# Antibody variants against a bacterial NIL domain-containing protein

The target is a bacterial NIL domain-containing protein, and the sequence used may be a single domain of it. The binding site spans several β-strands and neighbouring loops, including the acidic and hydrophobic stretch near the C-terminus.

Target sequence: MKKRFYLTYPPELIKEPLIYQVGKLYKVVTNIRQSSISDKMAVVGLELEGEPGEIDKAVKFFSDKGVKVEPIELDIVE

Starting antibody Fv: VH: QVQLVQSGAEVKKPGASVKVSCKAFGYRFTSFFIHWVRQAPGQGLEWVGWILPIIDLTNYAQKFQGRVTMTRDTSISTAYMELSRLRSDDTAVYYCARLTFDEEDEFIWGQGTMVTVSS VL: DIQMTQSPSSVSASVGDRVTIACRASESVNNKFNWYQQRPGKAPQLLIYAASNLDSGVPSRFSGSGSGTDFTLTINSLQPEDFATYYCQQRALDPLTFGGGTKLEIK

Modelled complex:
């Protein structure tokens, strides 16, 4: 299963290797699809591939760290 | 199919404001950044900023901080850029664009909106 | 901010010529780098993304190379429709920045 998210990092987390940590902690493959990075903020489009329960754990890890996680809907028309 | 359609040309006096619209067709508007880029007559391209409509998040080039506001109305798939306290050197064509680096996404530019600032 | 230095600012060439345009970033942008073509009175159009990938429908006479800080656009065997202005652009860091442009004119 593949799901995509926008991750919005607060300034204090921009330098933290959270995506690497997620890949180590959970059975998911991470793929960075987009990014907008500055000194003040980072917004990362991340694709997670794995079992739904593992994806949910990864999402919770980001949220627990204070990263704002927003699902990306690509295929819904109407 | 997929396109961005911008509002018409504007003529403004110095000190006024302008609000340019950019309507998206053929894709899920909220899921992609909308960038704004301007081009003064005979000059190169200058990035103004972006909006990410799904979370109403913006980022502006330093040059425009305090003068530009980017907004959106998700119910009509439309992004807006408002530039205030206009000066003659704000005369330019203003483009909205969906810019990516991933071949799965489409690069889309609006047709441009000429904004002329003259006394 | 990442400065994009594009050269030459203009080039005069004939149909059938080979033209090379250079762009240098002030710091590494890896492959987060695009080339655009702009015809007079038109919006820019993507030509090459991720430094070397041709956008759909772009003729194979166009090629991009480079990584990091030094990038090159090459047009082999120029056609009449290739006379336009070309811009490089980085997207590694905000603010996004463009080169100053290269105007390709008929000799």
């Amino acid at each position: 299963m593949k799901k995509r998210f926008y991750l919005t990092y607060p300034p204090e987390l921009i330098k933290e290797p959270l995506i690497y940590q997620v890949g180590k902690l959970y059975k998911v493959v991470t793929n960075i699809r987009q990014s907008s990075i500055s000194d003040k903020m980072a917004v990362v489009g991340l694709e997670l591939e794995g079992e739904p329960g593992e994806i949910d754990k990864a999402v919770k890890f980001f949220s627990d760290k204070g990263v704002k996680v927003e699902p990306i809907e690509l295929d819904i028309v109407e | 199919q997929v396109q961005l359609v911008q509002s018409g040309a504007e003529v403004k006096k110095p000190g006024a404001s302008v609000k340019v619209s950019c309507k998206a067709f053929g894709y899920r508007f909220t899921s992609f950044f909308i960038h704004w880029v301007r081009q003064a007559p005979g000059q190169g391209l200058e990035w103004v900023g972006w909006i990410l409509p799904i979370i109403d998040l913006t980022n502006y080039a330093q040059k425009f901080q305090g003068r530009v506001t980017m907004t959106r109305d998700t119910s009509i798939s439309t992004a807006y850029m408002e530039l205030s306290r206009l000066r003659s050197d704000d005369t330019a064509v203003y483009y909205c664009a969906r810019l990516t680096f991933d071949e799965e996404d489409e690069f889309i530019w609006g047709q441009g909106t000429m904004v002329t600032v003259s006394s | 901010d990442i400065q994009m230095t594009q050269s030459p600012s203009s080039v005069s060439a004939s149909v059938g010529d080979r033209v090379t345009i250079a762009c240098r970033a002030s710091e590494s942008v890896n492959n987060k780098f695009n080339w655009y073509q702009q015809r007079p009175g038109k919006a820019p159009q993507l030509l090459i993304y991720a430094a070397s990938n041709l956008d759909s429908g772009v003729p194979s006479r166009f090629s991009g190379s480079g990584s990091g800080t030094d990038f090159t656009l090459t047009i082999n065997s120029l056609q009449p429709e290739d006379f336009a202005t070309y811009y490089c652009q980085q997207r590694a860091l905000d603010p996004l920045t463009f080169g100053g442009g290269t105007k390709l004119e008929i000799k």

Residues are numbered sequentially along each chain, not by an antibody scheme. All structures and effects come from comparing computed predictions, and none is measured.

In the starting design, heavy-chain Phe33 and Trp50 lie against the strands, while heavy-chain Arg28, Ser31 and Phe32 meet the loop at target Glu73 and Leu74. In CDR-H3, Phe101 rests on target Arg33 and Gln34, and Asp102 and Glu104 form salt bridges with that arginine. Light-chain Leu93 and Asp94 meet the strand at target Ser36 and Ile37. Each mutant is built on, and compared with, the best design so far, called the incumbent.

## Heavy-chain p.Ile55His and p.Asp102Gly

Together, p.Ile55His and p.Asp102Gly are predicted to weaken binding. In the incumbent, Ile55 of CDR-H2 leans on target Glu70, and Asp102 pairs with target Arg33. Glycine cannot supply that charge, but the mutant has no reliable modelled placement, and neither change can be blamed alone.

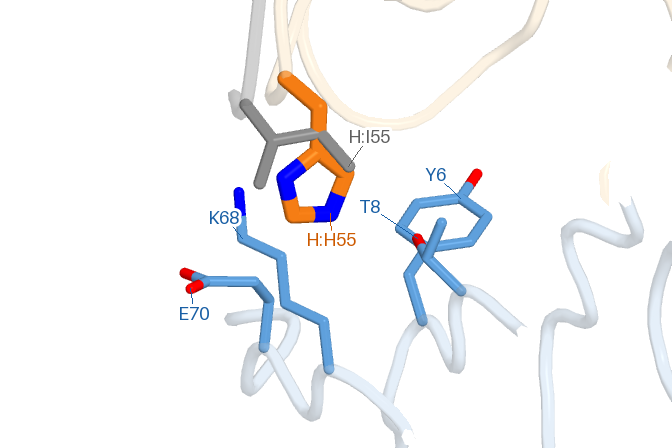
Heavy-chain p.Ile55His, with the old side chain gray, the new one orange, and target Tyr6, Thr8, Lys68 and Glu70 blue. The close-ups each come from a single predicted structure, whose polar contacts are dashed; the discussion ignores those that don't recur across predictions.

## Heavy-chain p.Phe33Arg

The change p.Phe33Arg is predicted to weaken binding greatly. Phe33, in CDR-H1, covers target Tyr6, Ser36 and Val43. A flexible, charged side chain is probably a poor substitute for a ring on this uncharged patch, although the mutant's pose is too uncertain to inspect.

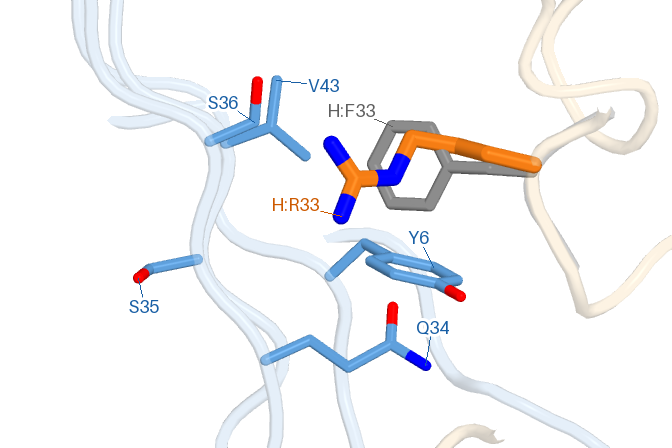
Heavy-chain p.Phe33Arg beside target Tyr6, Gln34, Ser36 and Val43.

## Heavy-chain p.Phe33Ile

With p.Phe33Ile, predicted binding is also far weaker, and the complex again cannot be placed with confidence. Isoleucine is nonpolar but branched, which suggests that target Tyr6 and Val43 favor the flat shape of phenylalanine as well as its hydrophobicity. The starting design remains the incumbent.

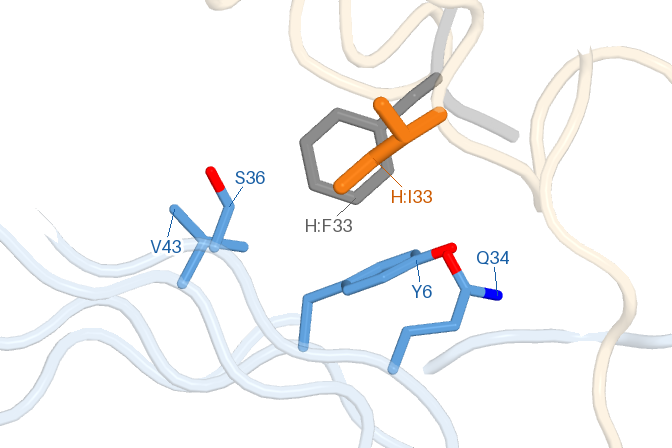
Heavy-chain p.Phe33Ile with target Tyr6, Gln34, Ser36 and Val43.

## Light-chain p.Asp94Glu

In CDR-L3, p.Asp94Glu is predicted to strengthen binding. Glutamate keeps the hydrogen bond to target Ser36 and the backbone pairing with target Ile37, and now also sits snugly against Ser36. Elsewhere, light-chain Leu93 reaches target Ser38, and heavy-chain Arg28 gains a hydrogen bond to the backbone of target Asp75. Since the charge is unchanged, the extra methylene plausibly improves the fit. This mutant becomes the incumbent.

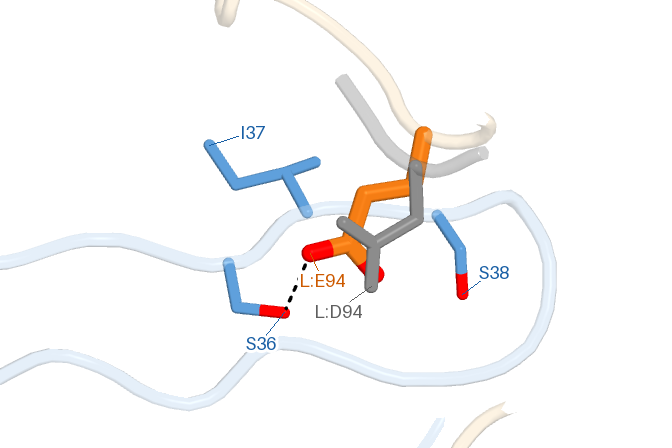
Light-chain p.Asp94Glu alongside target Ser36, Ile37 and Ser38.

## Heavy-chain p.Phe101Asn

Predicted binding weakens with p.Phe101Asn. The incumbent's ring lies across target Ile32, Arg33 and Gln34, whereas asparagine only grazes Gln34. Target Arg33 also loses its salt bridge with heavy-chain Asp102 and its contact with heavy-chain Glu104. The small amide seems to offer too little surface to hold CDR-H3 against the strand.

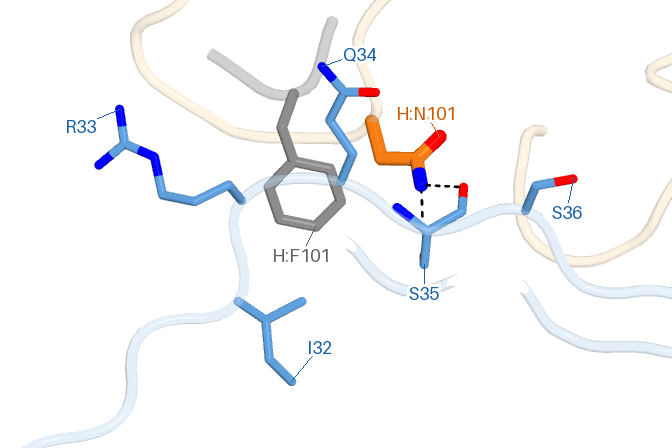
Heavy-chain p.Phe101Asn by the target strand from Ile32 to Ser36.

## Heavy-chain p.Leu57Tyr and light-chain p.Leu93Lys

Combining p.Leu57Tyr with p.Leu93Lys is predicted to weaken binding sharply. Heavy-chain Leu57 rests on target Met41, and light-chain Leu93 on target Ile37 and Ser38. Tyrosine may crowd the methionine, or lysine may bring an unwelcome charge to the isoleucine. Without a trustworthy pose or separate mutants, both remain conjecture.

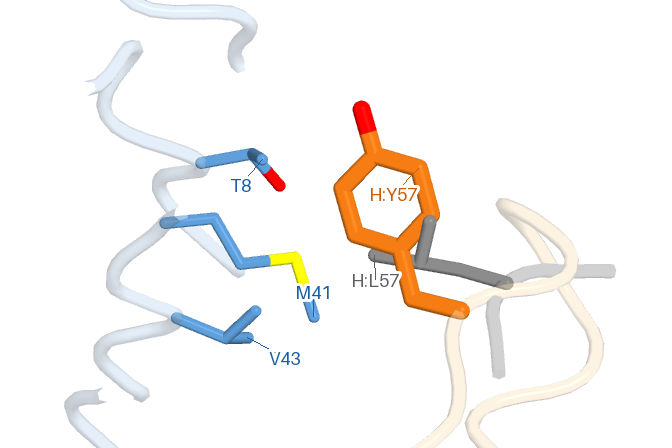
Heavy-chain p.Leu57Tyr near target Thr8, Met41 and Val43.

## Heavy-chain p.Asn59Met

The CDR-H2 change p.Asn59Met is predicted to weaken binding. Both side chains touch target Met41, so the local contact does not explain the result. The losses appear in CDR-H3, where Phe101 leaves target Ile32, Glu104 no longer lies against target Arg33, and Asp105 loses a salt bridge with target Arg4.

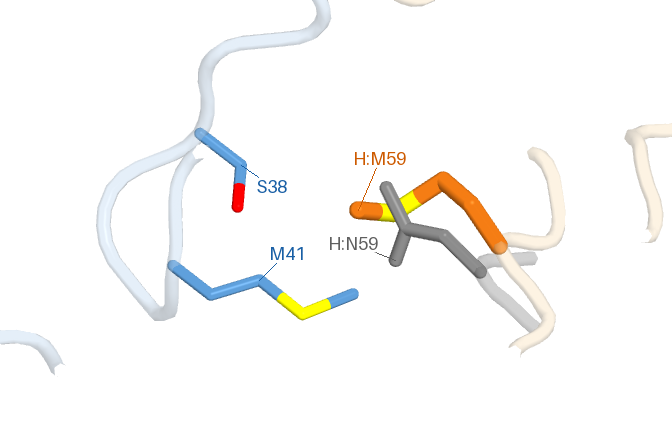
Heavy-chain p.Asn59Met with target Ser38 and Met41.

## Heavy-chain p.Asn59Leu and p.Phe101His

The pair p.Asn59Leu and p.Phe101His is predicted to strengthen binding. Leu59 keeps the contact with target Met41 and extends to Lys40. His101 leaves the strand that phenylalanine covered, settles against target Tyr6, Ile72 and Leu74, and forms a hydrogen bond with the tyrosine.

These gains apparently outweigh some losses: heavy-chain Trp50 stops pressing on target Ser36, and target Arg33 gives up its salt bridge with heavy-chain Asp102 and its packing with Glu104. The credit cannot be divided between the changes, and both pass into the new incumbent.

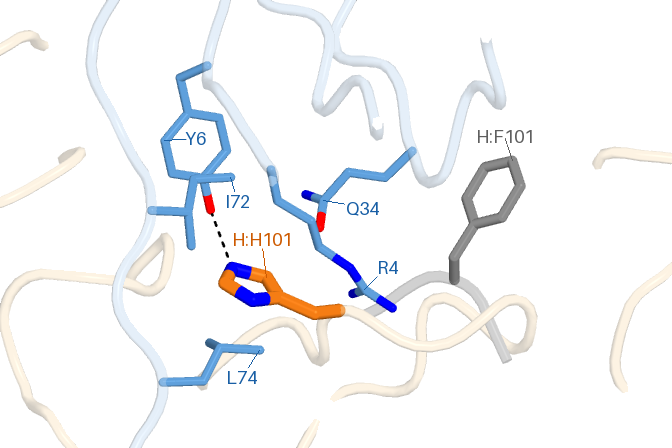
Heavy-chain p.Phe101His, with the old binder laid onto the new pose, among target Arg4, Tyr6, Gln34, Ile72 and Leu74.

## Heavy-chain p.Leu59Pro

Much weaker binding is predicted for p.Leu59Pro. Leucine touches target Lys40 and Met41, but proline makes no lasting contact. Heavy-chain Arg28 loses a salt bridge with target Asp75, and new packing by heavy-chain Arg28, Phe33 and Trp50 does not compensate. Proline restricts the backbone and lacks an amide hydrogen, so it may also distort this end of CDR-H2.

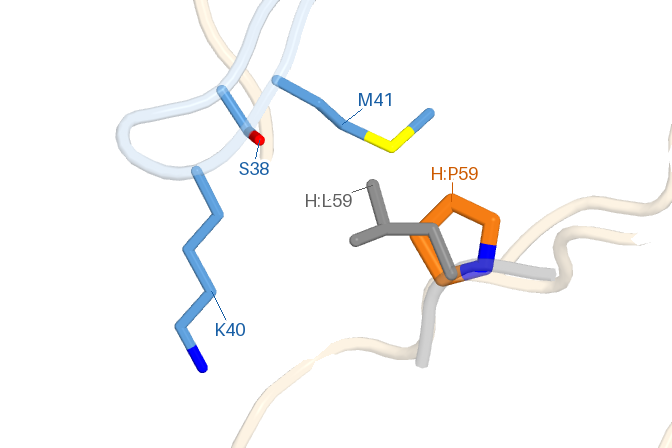
Heavy-chain p.Leu59Pro near target Ser38, Lys40 and Met41.

## Heavy-chain p.His101Trp

The change p.His101Trp is predicted to strengthen binding greatly. Tryptophan retains histidine's contacts with target Tyr6, Ile72 and Leu74, including the hydrogen bond, and adds target Arg4, Arg33, Gln34, Gly45 and Leu46. The indole likely fills the space between strands and loop while still offering a ring NH. Heavy-chain Phe33 also gains contact with target Gln34, although heavy-chain Arg28 loses its packing and salt bridge with target Asp75. Trp101 joins Leu59 and light-chain Glu94 in the incumbent.

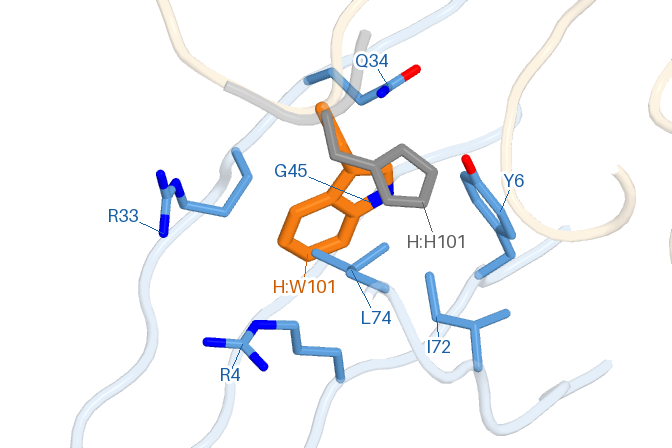
Heavy-chain p.His101Trp among target Arg4, Tyr6, Arg33, Gln34, Gly45, Ile72 and Leu74.

## Heavy-chain p.Arg28Tyr and light-chain p.Glu94Ser

Made together, p.Arg28Tyr and p.Glu94Ser are predicted to weaken binding substantially. Tyrosine lies against target Glu73 and Ile76 but lacks arginine's hydrogen bonds to the backbone of Glu73 and Asp75. Serine preserves the hydrogen bonds to target Ser36 and Ile37, yet loses glutamate's close packing with Ser36. Either loss could matter, and the incumbent stands.

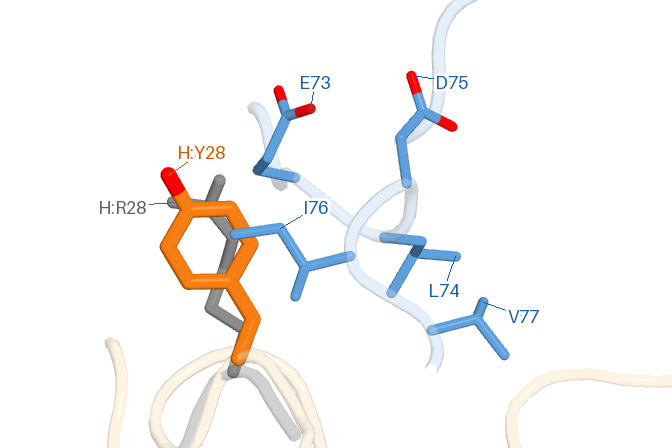
Heavy-chain p.Arg28Tyr along the target stretch from Glu73 to Val77.

## Heavy-chain p.Gly26Tyr and p.Thr58Val

Predicted binding is essentially unchanged by p.Gly26Tyr with p.Thr58Val. Gly26 only brushes target Ile76, and tyrosine finds no consistent partner. Threonine and valine at position 58 both skim target Met41. These positions appear peripheral, and although heavy-chain Leu59 loses contact with target Lys40, no clear cost follows. Neither change is kept.

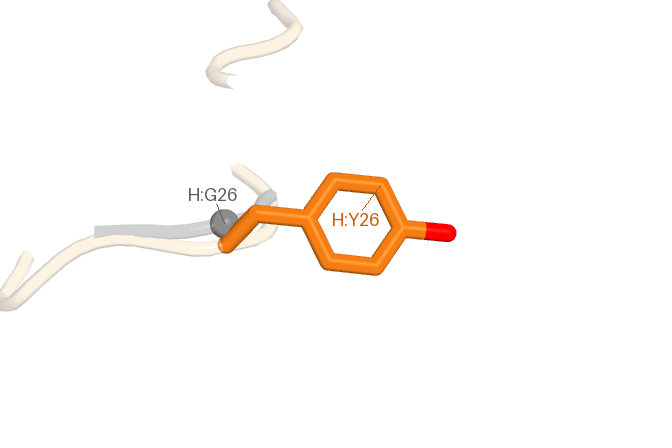
Heavy-chain p.Gly26Tyr, with no target residue close enough to draw.

## Heavy-chain p.Trp101Leu and light-chain p.Glu94Asn

The combination of p.Trp101Leu and p.Glu94Asn is predicted to weaken binding severely. Of tryptophan's broad footprint, leucine retains only target Tyr6, without the hydrogen bond. Asn94 behaves like serine, keeping the hydrogen bonds but not the packing against target Ser36. The larger loss of contact is at position 101, though this mutant does not isolate its effect.

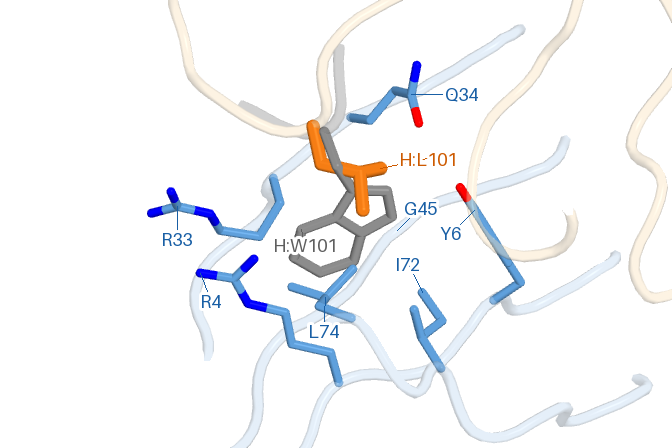
Heavy-chain p.Trp101Leu with target Arg4, Tyr6, Gln34, Ile72 and Leu74.

## Heavy-chain p.Arg28Thr and p.Trp101Thr

With p.Arg28Thr and p.Trp101Thr, binding is predicted to be far weaker. Thr28 touches target Ile76 but makes none of arginine's hydrogen bonds to the loop backbone. Thr101 trades the indole's contacts for a hydrogen bond to the backbone of target Ser35. Heavy-chain Ser31 also loses its bond to target Glu73, and heavy-chain Phe32 leaves target Leu74, suggesting a looser hold on the whole loop.

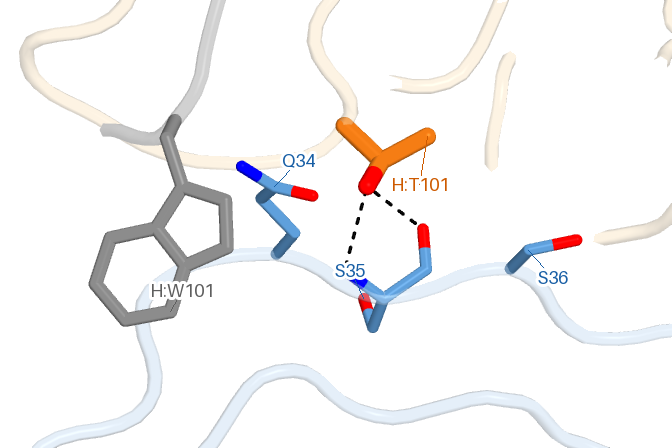
Heavy-chain p.Trp101Thr, with the old binder laid onto the new pose, beside target Gln34, Ser35 and Ser36.

## Heavy-chain p.Trp101Asn

On its own, p.Trp101Asn is predicted to weaken binding greatly. Asparagine makes only glancing contact with target Arg4, Tyr6, Arg33, Gln34 and Ile72, and the hydrogen bond to Tyr6 disappears. A restored salt bridge between heavy-chain Arg28 and target Asp75 does not offset this. A polar group seems insufficient here without a ring to fill the space.

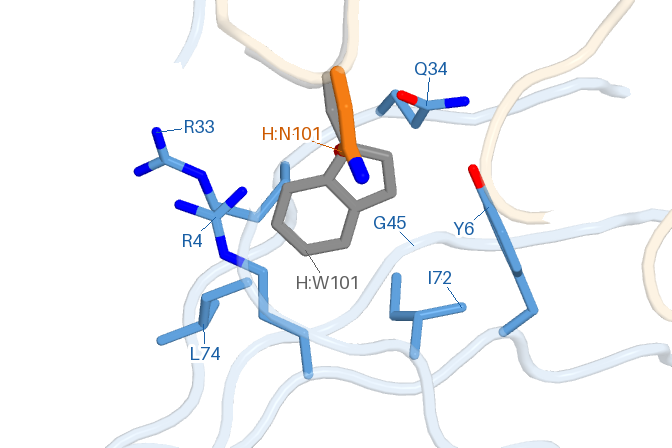
Heavy-chain p.Trp101Asn among target Arg4, Tyr6, Arg33, Gln34, Ile72 and Leu74.

## The best-ranked design

The best design carries heavy-chain p.Asn59Leu and p.Phe101Trp with light-chain p.Asp94Glu. Its interface is modelled confidently, and it is predicted to bind far more strongly than the start.

Its sequence: VH: QVQLVQSGAEVKKPGASVKVSCKAFGYRFTSFFIHWVRQAPGQGLEWVGWILPIIDLTLYAQKFQGRVTMTRDTSISTAYMELSRLRSDDTAVYYCARLTWDEEDEFIWGQGTMVTVSS VL: DIQMTQSPSSVSASVGDRVTIACRASESVNNKFNWYQQRPGKAPQLLIYAASNLDSGVPSRFSGSGSGTDFTLTINSLQPEDFATYYCQQRALEPLTFGGGTKLEIK

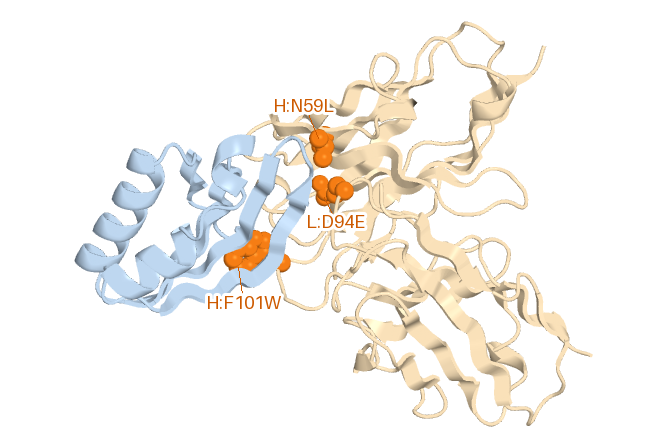
The whole complex, with the target pale blue, the binder pale orange, and side chains that differ from the start as orange spheres.

## What this target wants from a binder

The predictions favor a large aromatic side chain able to hydrogen-bond at heavy-chain position 101, where tryptophan engages target Tyr6 and reaches both the strands and the loop at Ile72 and Leu74. They also favor phenylalanine at heavy-chain position 33, over target Tyr6 and Val43, and glutamate at light-chain position 94, against target Ser36.

Support is less direct for heavy-chain Arg28 along the target's loop backbone, heavy-chain Leu57 on target Met41 and light-chain Leu93 on target Ile37, because each is replaced only alongside another change. Leucine appears to suit heavy-chain position 59, but methionine's result argues against hydrophobicity alone as the reason.

The predictions disfavor smaller, nonaromatic residues at heavy-chain position 101, arginine or isoleucine at 33, and proline at 59. Changes at the peripheral heavy-chain positions 26 and 58 show no predicted benefit.